Student: What surface does this nanobody cover on its target, an AAA domain-containing protein from Pseudomonas?

Tutor: A patch of helices and loops where acidic side chains surround a pair of neighboring phenylalanines. All the structures and binding effects we discuss are computed, not measured.

Student: The target sequence is: MQMNVIRGERATGKTTKLRELAQAAGLAEEEIIHADFFEDDEIEMLVRNRLAKGAKVVCINDCYEATVTHLTRADSSFPADVIIHAVVRA

The starting nanobody is: QVQLQESGGGLVQPGGSLRLSCAASGRIFEILVGSWFRQAPGKEREFVAVAVFYLDQAFYADSVQGRFTVSRDDAKNTVYLQMNSLKPEDTAVYYCAIDVRFPDGSHQRYWGQGTQVTVSS

A model of the two together, with the target as the first chain:
């Protein structure tokens, strides 16, 4: 999998950029994973279930760096053609 | 302020069933997510199940798939874990977690204190 991490201070348009990436990939607004609703192992489960249903792009908003580390550690178990866009909270 | 009350744990024989309850009290607008985790002695906490109520979707760990079901009763602000075909390997302290939306539009996750489930012959 390819991880695209969006970093920056608050109010720098990170969420808007994520929404644009989601729209370009044909994802509905409700398909964006709001990371602040979940623990990291739940986020991993949500991602894996979408990939099992054929998703090639996953968008994650408002996660922590620990979330990125968690998903990157599991990278070898993800398909090579998957892109994860992740906004890291400031 | 929200408080969670867990109940429904106990001792059960292999092959038996239990239903865990996680009742939220306090002023909430909506339950967004209901989750269950478990921790056996000497092991790390592990994910069991999550229901994403605003998407009408639920996901389960492979070890419980087909045996466990998450549900809710909105009138009681309660999330349930139905556990069927229980095995000794399911013995653990089970923790619920609920993400709630408040009337002001904010949201927060709350954790229950845990309930013991023991599956033993």
């Amino acid at each position: 999998m390819q991880m695209n991490v969006i970093r920056g201070e608050r109010a720098t348009g990170k969420t808007t950029k994520l929404r644009e990436l989601a729209q370009a990939a044909g994802l509905a607004e409700e398909e964006i994973i709001h990371a602040d609703f979940f623990e990291d192992d739940e986020i991993e489960m949500l991602v894996r279930n979408r990939l099992a249903k054929g998703a090639k792009v996953v968008c994650i908003n408002d996660c922590y760096e620990a979330t990125v580390t968690h998903l990157t550690r599991a990278d070898s178990s993800f398909p090579a053609d998957v892109i994860i866009h992740a906004v890291v909270r400031a | 302020q929200v408080q969670l009350q867990e109940s429904g744990g106990g001792l059960v024989q292999p092959g038996g069933s239990l239903r865990l309850s996680c009742a939220a009290s306090g002023r909430i607008f909506e339950i967004l997510v209901g989750s269950w985790f478990r921790q056996a002695p000497g092991k790390e906490r592990e994910f069991v199940a999550v229901a994403v109520f605003y998407l009408d979707q639920a996901f389960y760990a492979d070890s419980v798939q087909g045996r466990f079901t998450v549900s809710r009763d909105d009138a009681k602000n309660t999330v349930y874990l139905q556990m069927n075909s229980l095995k000794p390997e399911d013995t653990a302290v089970y923790y619920c977690a609920i993400d709630v939306r408040f009337p002001d539009g904010s949201h927060q996750r709350y954790w229950g204190q845990g309930t013991q489930v023991t599956v033993s012959s």

Numbering runs sequentially along each chain, with no antibody scheme, and mutations are always in the binder. With this design as the baseline, does p.His107Tyr weaken binding?

Tutor: Yes, it is predicted to weaken it greatly. His107, in CDR3, hydrogen-bonds to target Asp36 and rests against target Phe37. With tyrosine there is no reliable bound structure, so I can only infer that the longer side chain fits badly.

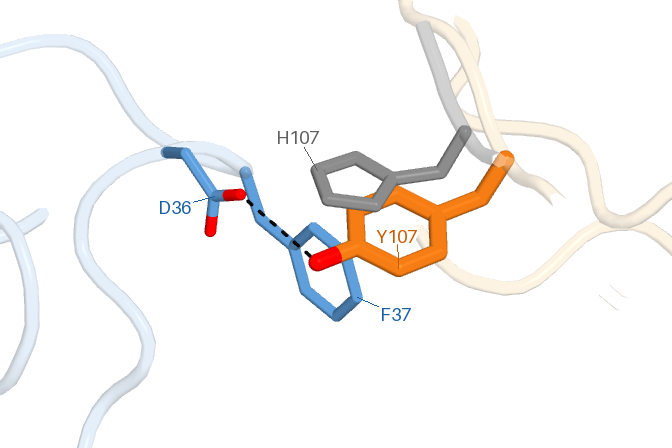
Binder p.His107Tyr near target Asp36 and Phe37, with the old side chain gray, the new one orange and target residues blue. Only one of the repeated predictions is pictured each time, with dashes for its possible hydrogen bonds; only those that persist from model to model count as bonds in the text.

Student: Would you expect p.Val50Asn with p.Tyr54Ser to loosen the binder's hold?

Tutor: Yes, the predicted hold is far looser. In CDR2, Val50 lies against target Glu42 and Tyr54 against target Phe37. Both replacements give up nonpolar surface, which may matter, but no dependable complex emerges to show how.

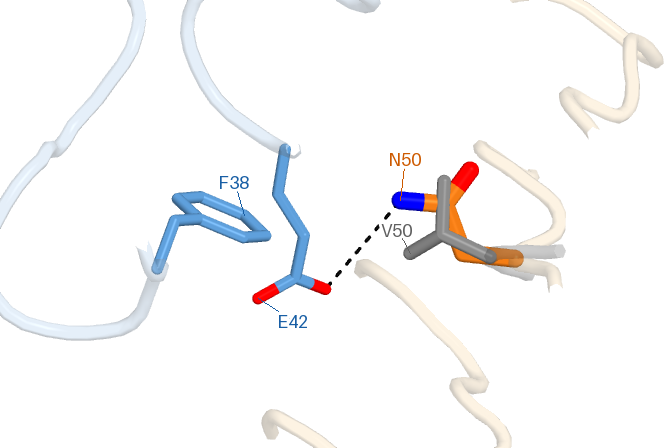
Binder p.Val50Asn with target Phe38 and Glu42.

Student: Would you keep or drop a candidate carrying p.Val33Leu and p.Tyr54His?

Tutor: Drop it; predicted binding suffers badly. Val33, in CDR1, touches both target Phe37 and Phe38. Leucine might crowd them, or histidine might cover target Phe37 less well than tyrosine. The placement becomes too uncertain to tell.

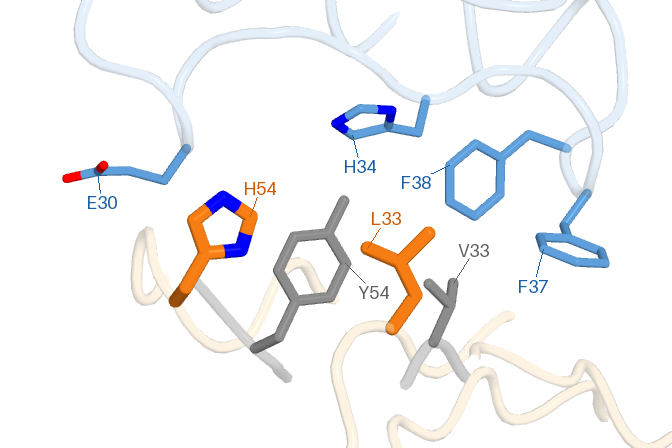
Binder p.Val33Leu and p.Tyr54His with target Glu30, His34, Phe37 and Phe38.

Student: Is p.Val52Leu plus p.Tyr54Met worse at binding than the baseline?

Tutor: Yes, it is predicted to be worse. Leu52, in CDR2, keeps valine's contact with target Phe38, but Met54 finds no lasting partner. Binder Phe47 gains a backbone hydrogen bond to target Asp41, while binder Arg45 loses its salt bridge there. Binder Leu32 also leaves target Phe37, and binder His107 loses its hydrogen bond. Thinner coverage of target Phe37 is a plausible cause.

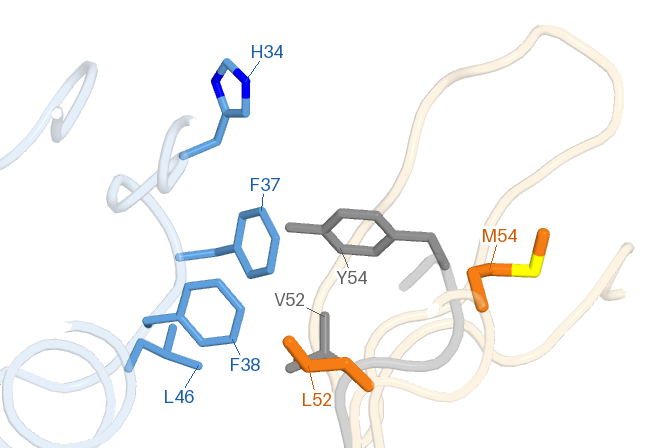
Binder p.Val52Leu and p.Tyr54Met with target His34, Phe37, Phe38 and Leu46.

Student: Does combining p.Phe59Leu and p.Arg109Tyr weaken binding?

Tutor: Yes, severely, and the prediction no longer settles on a complex. Phe59, in CDR2, covers target Leu46 and Asn49. Arg109, in CDR3, forms salt bridges with target Glu39 and Glu42, hydrogen-bonds to the backbone of target Phe37 and leans on target Phe38. Tyrosine cannot supply that positive charge, though the smaller Leu59 may also contribute.

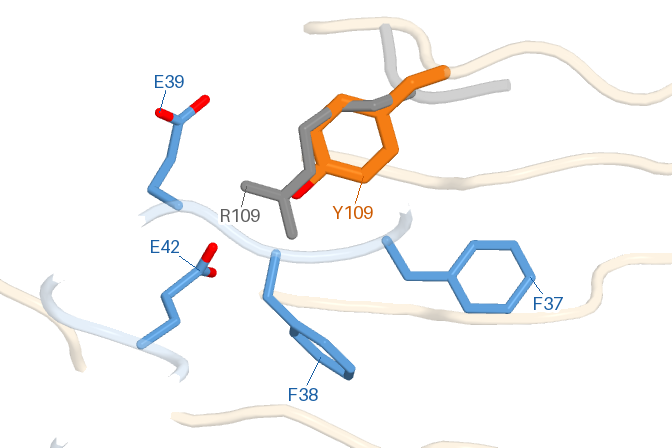
Binder p.Arg109Tyr with target Phe37, Phe38, Glu39 and Glu42.

Student: Would you expect p.Leu55Tyr to loosen the hold?

Tutor: Yes, it loosens sharply in the prediction. Leu55, in CDR2, sits against target Glu30. The tyrosine candidate has no convincing bound arrangement, perhaps because a rigid ring is too bulky for this spot.

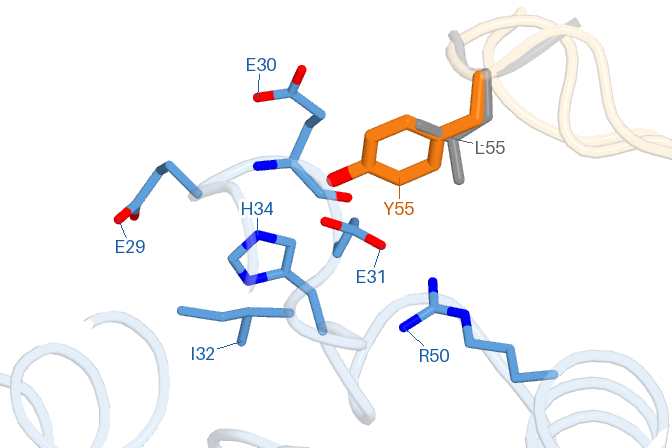
Binder p.Leu55Tyr laid onto the baseline pose, with target Glu29, Glu30, Glu31, Ile32, His34 and Arg50.

Student: And p.Ser35Asn: keep or drop?

Tutor: Drop it; computed binding falls steeply. Ser35, in CDR1, hydrogen-bonds to target Glu42. Asparagine can donate hydrogen bonds too, yet yields no trustworthy complex. That suggests serine's small size matters alongside its polarity.

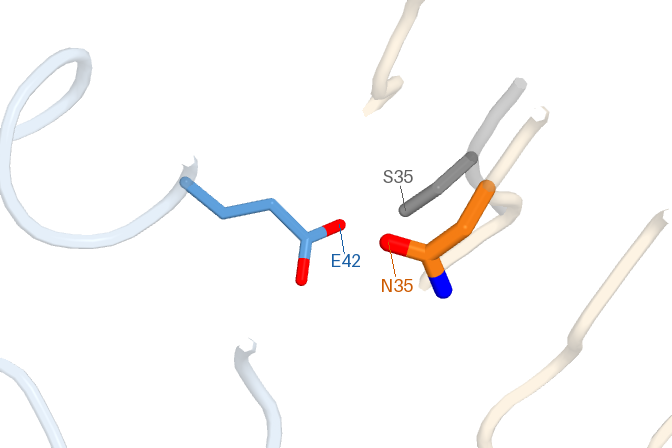
Binder p.Ser35Asn with target Glu42.

Student: Is p.Val100Thr with p.His107Tyr worse than the baseline?

Tutor: Yes, much worse by prediction, with no clear placement. Val100, in CDR3, has no persistent target contact, whereas His107 meets target Asp36 and Phe37. Tyr107 was damaging alone, and threonine evidently does not rescue it.

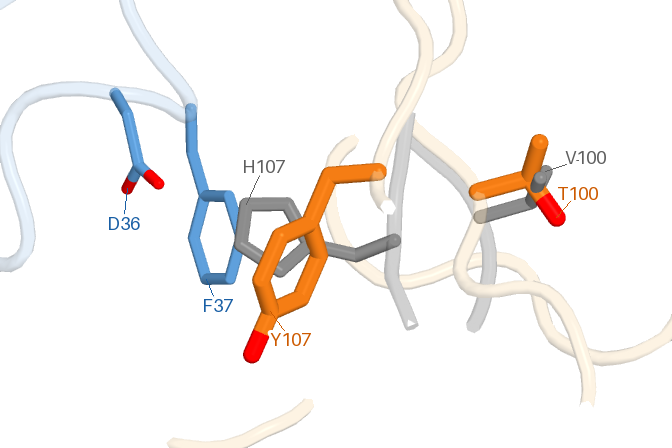
Binder p.His107Tyr and p.Val100Thr with target Asp36 and Phe37.

Student: Does p.Ser35Glu with p.Leu55Phe weaken binding?

Tutor: Yes, a large loss is predicted, and the complex is left undefined. Glu35 would put a negative charge where serine bonds to target Glu42, while Phe55 again brings a ring toward target Glu30. Either could be responsible.

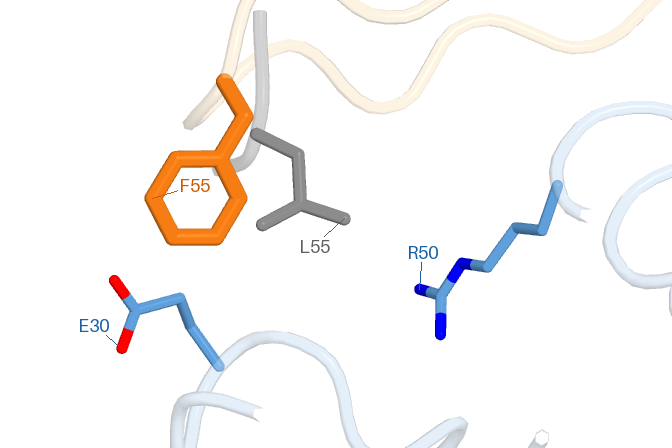
Binder p.Leu55Phe laid onto the baseline pose, with target Glu30 and Arg50.

Student: Would you expect p.Leu32Arg with p.Arg109Gln to loosen the hold?

Tutor: Yes, the modelled hold is far weaker, with no credible pose. Leu32, in CDR1, offers target Phe37 a nonpolar surface, which arginine replaces with a charged side chain. Gln109 cannot form salt bridges with target Glu39 and Glu42. Net charge is unchanged, so its location probably matters.

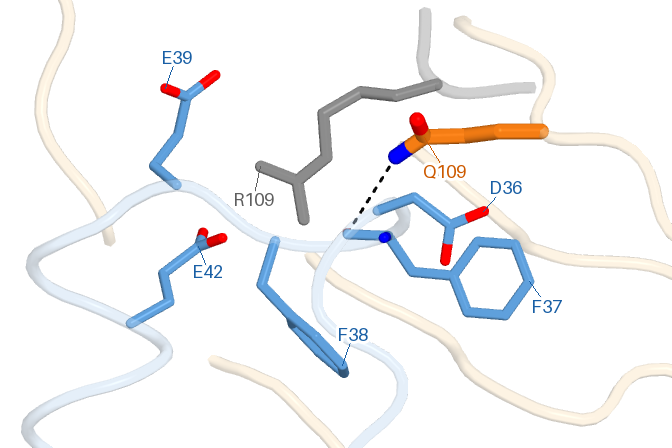
Binder p.Arg109Gln with target Asp36, Phe37, Phe38, Glu39 and Glu42.

Student: Would you keep p.Ser35Met together with p.Asp99Leu?

Tutor: Drop it; predicted binding suffers heavily and the pose is unresolved. Asp99, in CDR3, touches target Phe37, so leucine seems chemically reasonable. But methionine is larger than serine and lacks its hydroxyl for target Glu42. That could mask whatever Leu99 does.

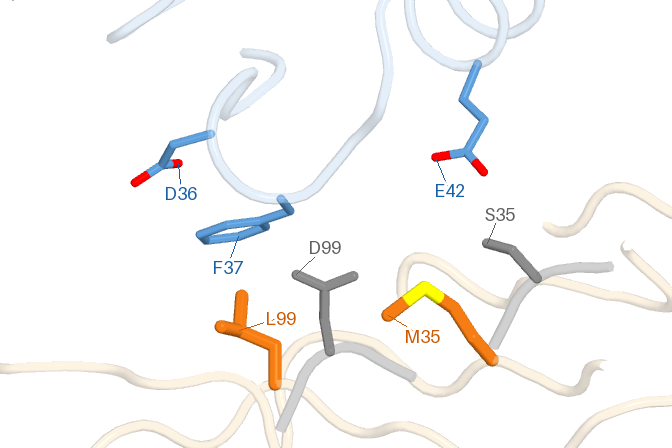
Binder p.Asp99Leu and p.Ser35Met with target Asp36, Phe37 and Glu42.

Student: Is p.Tyr54Asn plus p.Arg109Tyr a worse binder than the baseline?

Tutor: Yes, it is computed to be far worse. It removes both the ring resting on target Phe37 and the charge pairing with target Glu39 and Glu42. Without a dependable structure, I cannot apportion the loss.

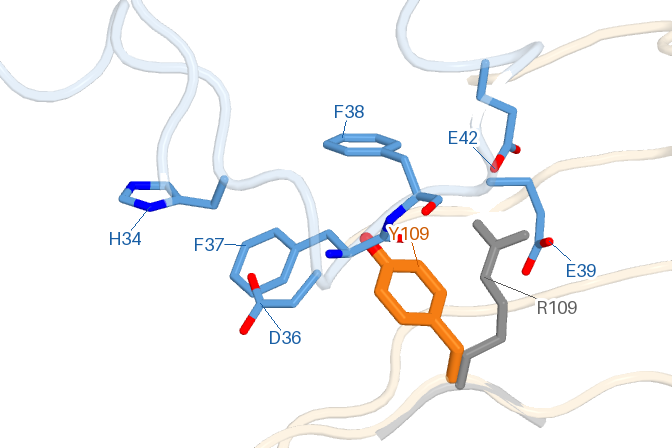
Binder p.Arg109Tyr laid onto the baseline pose, with target His34, Asp36, Phe37, Phe38, Glu39 and Glu42.

Student: Does p.Val52Arg with p.Arg109Trp weaken binding?

Tutor: Yes, drastically in the prediction, which finds no convincing fit. Arginine puts a long, charged side chain where Val52 meets target Phe38, and tryptophan cannot replace Arg109's salt bridges. Both look like chemical mismatches.

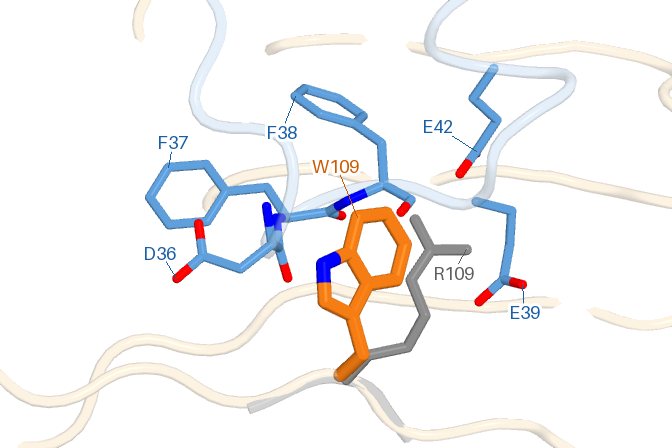
Binder p.Arg109Trp laid onto the baseline pose, with target Asp36, Phe37, Phe38, Glu39 and Glu42.

Student: Would you expect p.Leu55Ile to loosen the hold?

Tutor: No, the predicted hold is about the same, and the baseline stays. Isoleucine only grazes target Glu30, so leucine's closer contact seems to contribute little. This fits the idea that the rings caused trouble through their bulk.

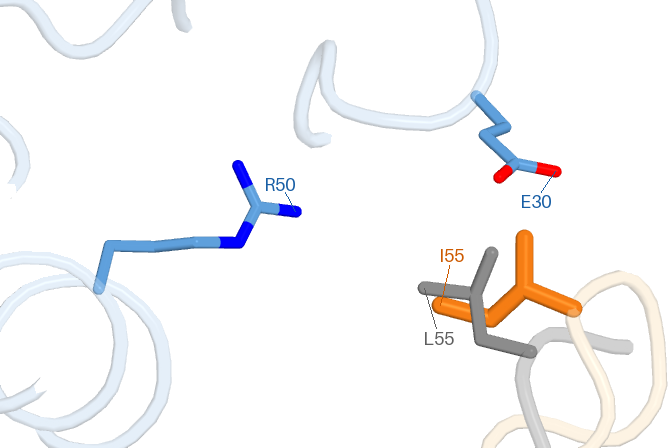
Binder p.Leu55Ile with target Glu30 and Arg50.

Student: Would you keep or drop p.Leu32Ile with p.Val50Met?

Tutor: Keep it; predicted binding improves, making this the new baseline. Val50 touched only target Glu42, while Met50 also reaches target Phe38 and Leu46. Binder Gln108 and Arg109 gain packing against target Phe37, but binder Ile32 and Tyr54 slip away from it. Binder Arg45 loses its salt bridge to target Asp41, and binder His107 its hydrogen bond to target Asp36. Flexible methionine filling a nonpolar space is a plausible explanation, although neither mutation is isolated.

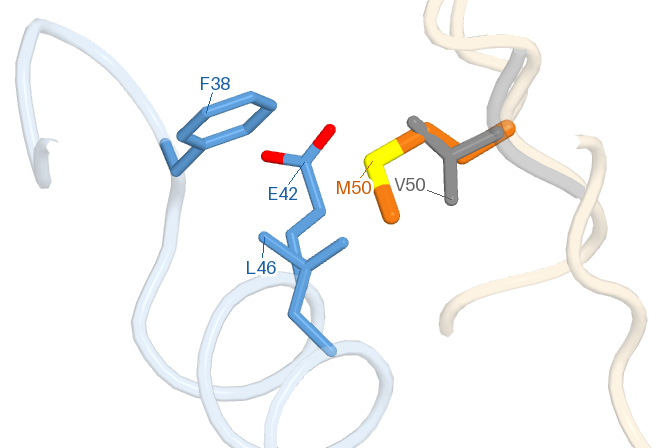
Binder p.Val50Met with target Phe38, Glu42 and Leu46.

Student: Is p.Asp99Ala worse than that baseline?

Tutor: No, it is predicted to be better, and it becomes the baseline. Asp99 was just brushing target Phe37, whereas alanine packs against it. Binder Ile32, Val33 and Tyr54 also close onto that ring, while binder Gln108 lets go. Removing a carboxylate beside a nonpolar ring, on an acidic surface, probably lets the loops settle closer.

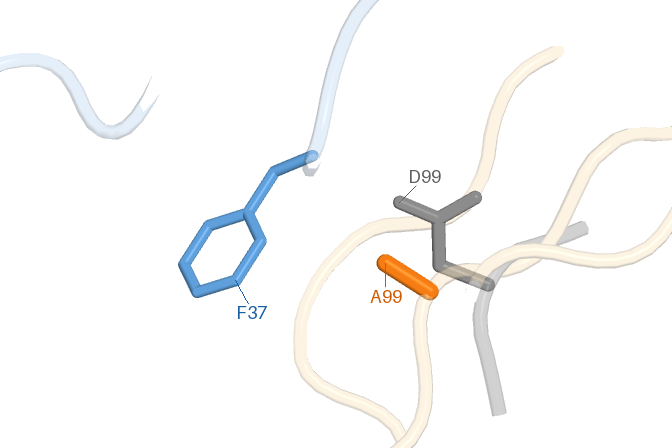
Binder p.Asp99Ala with target Phe37.

Student: Does p.Leu55Tyr with p.Arg109Ile weaken binding?

Tutor: Yes, predicted binding drops far below the baseline, with no reliable pose. Tyr55, facing target Glu30, was already harmful alone. Isoleucine also gives up Arg109's salt bridges to target Glu39 and Glu42 and its hydrogen bond to the target backbone, but that cost cannot be separated out.

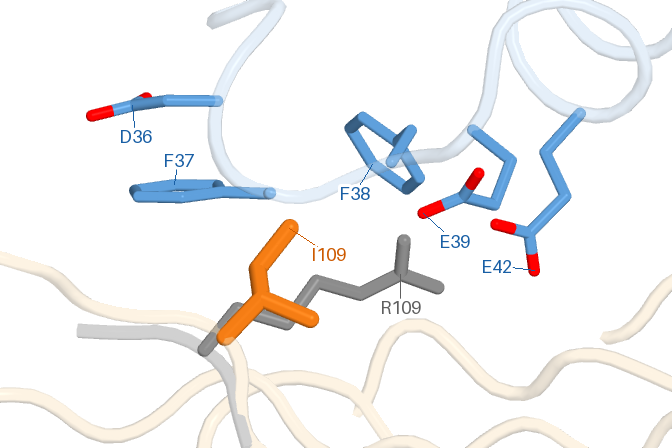
Binder p.Arg109Ile laid onto the baseline pose, with target Asp36, Phe37, Phe38, Glu39 and Glu42.

Student: Would you expect p.Ile32Leu with p.His107Asn to loosen the hold?

Tutor: No, it is predicted to tighten, so both mutations carry forward. The restored Leu32 touches target Phe37 as isoleucine did. Asn107 also stays on that ring, but lacks the hydrogen bond to target Asp36 that histidine makes in the baseline. That bond therefore seems dispensable, and tyrosine's problem was more likely size. The contacts do not explain the gain itself.

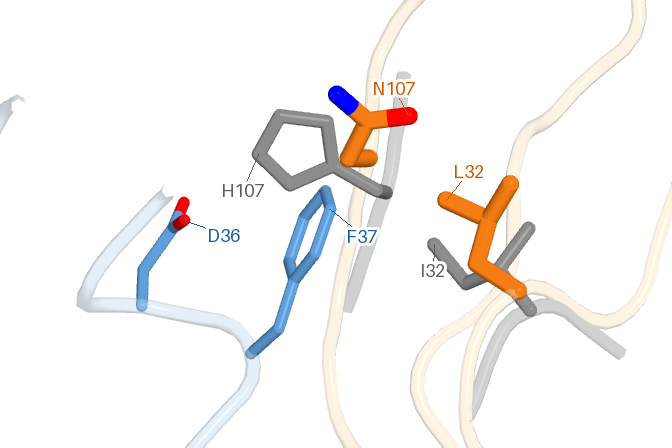
Binder p.His107Asn and p.Ile32Leu with target Asp36 and Phe37.

Student: Which design is best overall?

Tutor: That one, carrying p.Val50Met, p.Asp99Ala and p.His107Asn relative to the start. Its predicted binding is far better, and its interface is modelled with confidence. Its sequence is: QVQLQESGGGLVQPGGSLRLSCAASGRIFEILVGSWFRQAPGKEREFVAMAVFYLDQAFYADSVQGRFTVSRDDAKNTVYLQMNSLKPEDTAVYYCAIAVRFPDGSNQRYWGQGTQVTVSS

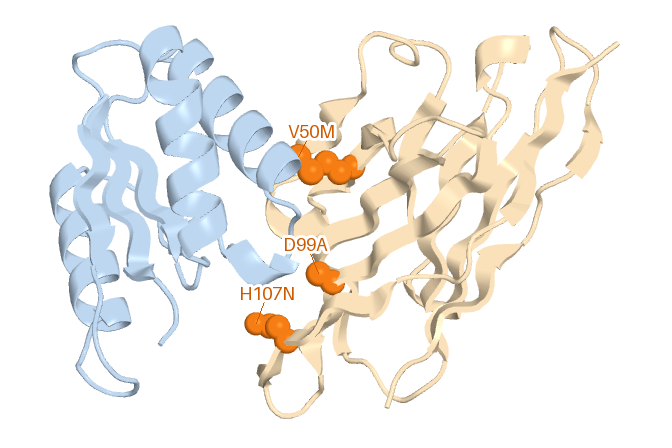
The final complex, with the target pale blue, the binder pale orange and side chains that differ from the start as orange spheres.

Student: So what does this target want from a binder?

Tutor: The predictions favor close, mostly uncharged packing around its phenylalanines. Binder Leu32, Val33, Tyr54, Ala99 and Asn107 surround target Phe37, while binder Val33, Met50 and Val52 cover target Phe38. Binder Met50 and Phe59 extend the coverage to target Leu46.

Against target Glu39 and Glu42, they favor the binder's small hydrogen-bond donor Ser35 and positively charged Arg109. The binder's framework helps too: Arg45 now pairs with target Glu39, and binder Phe37, Phe47 and Trp111 pack along this acidic stretch.

In the binder, they argue against enlarging position 35, aromatic rings at 55, aspartate at 99 and tyrosine at 107. They also favor retaining Tyr54 and Arg109, with the caution that every replacement of either came alongside another mutation.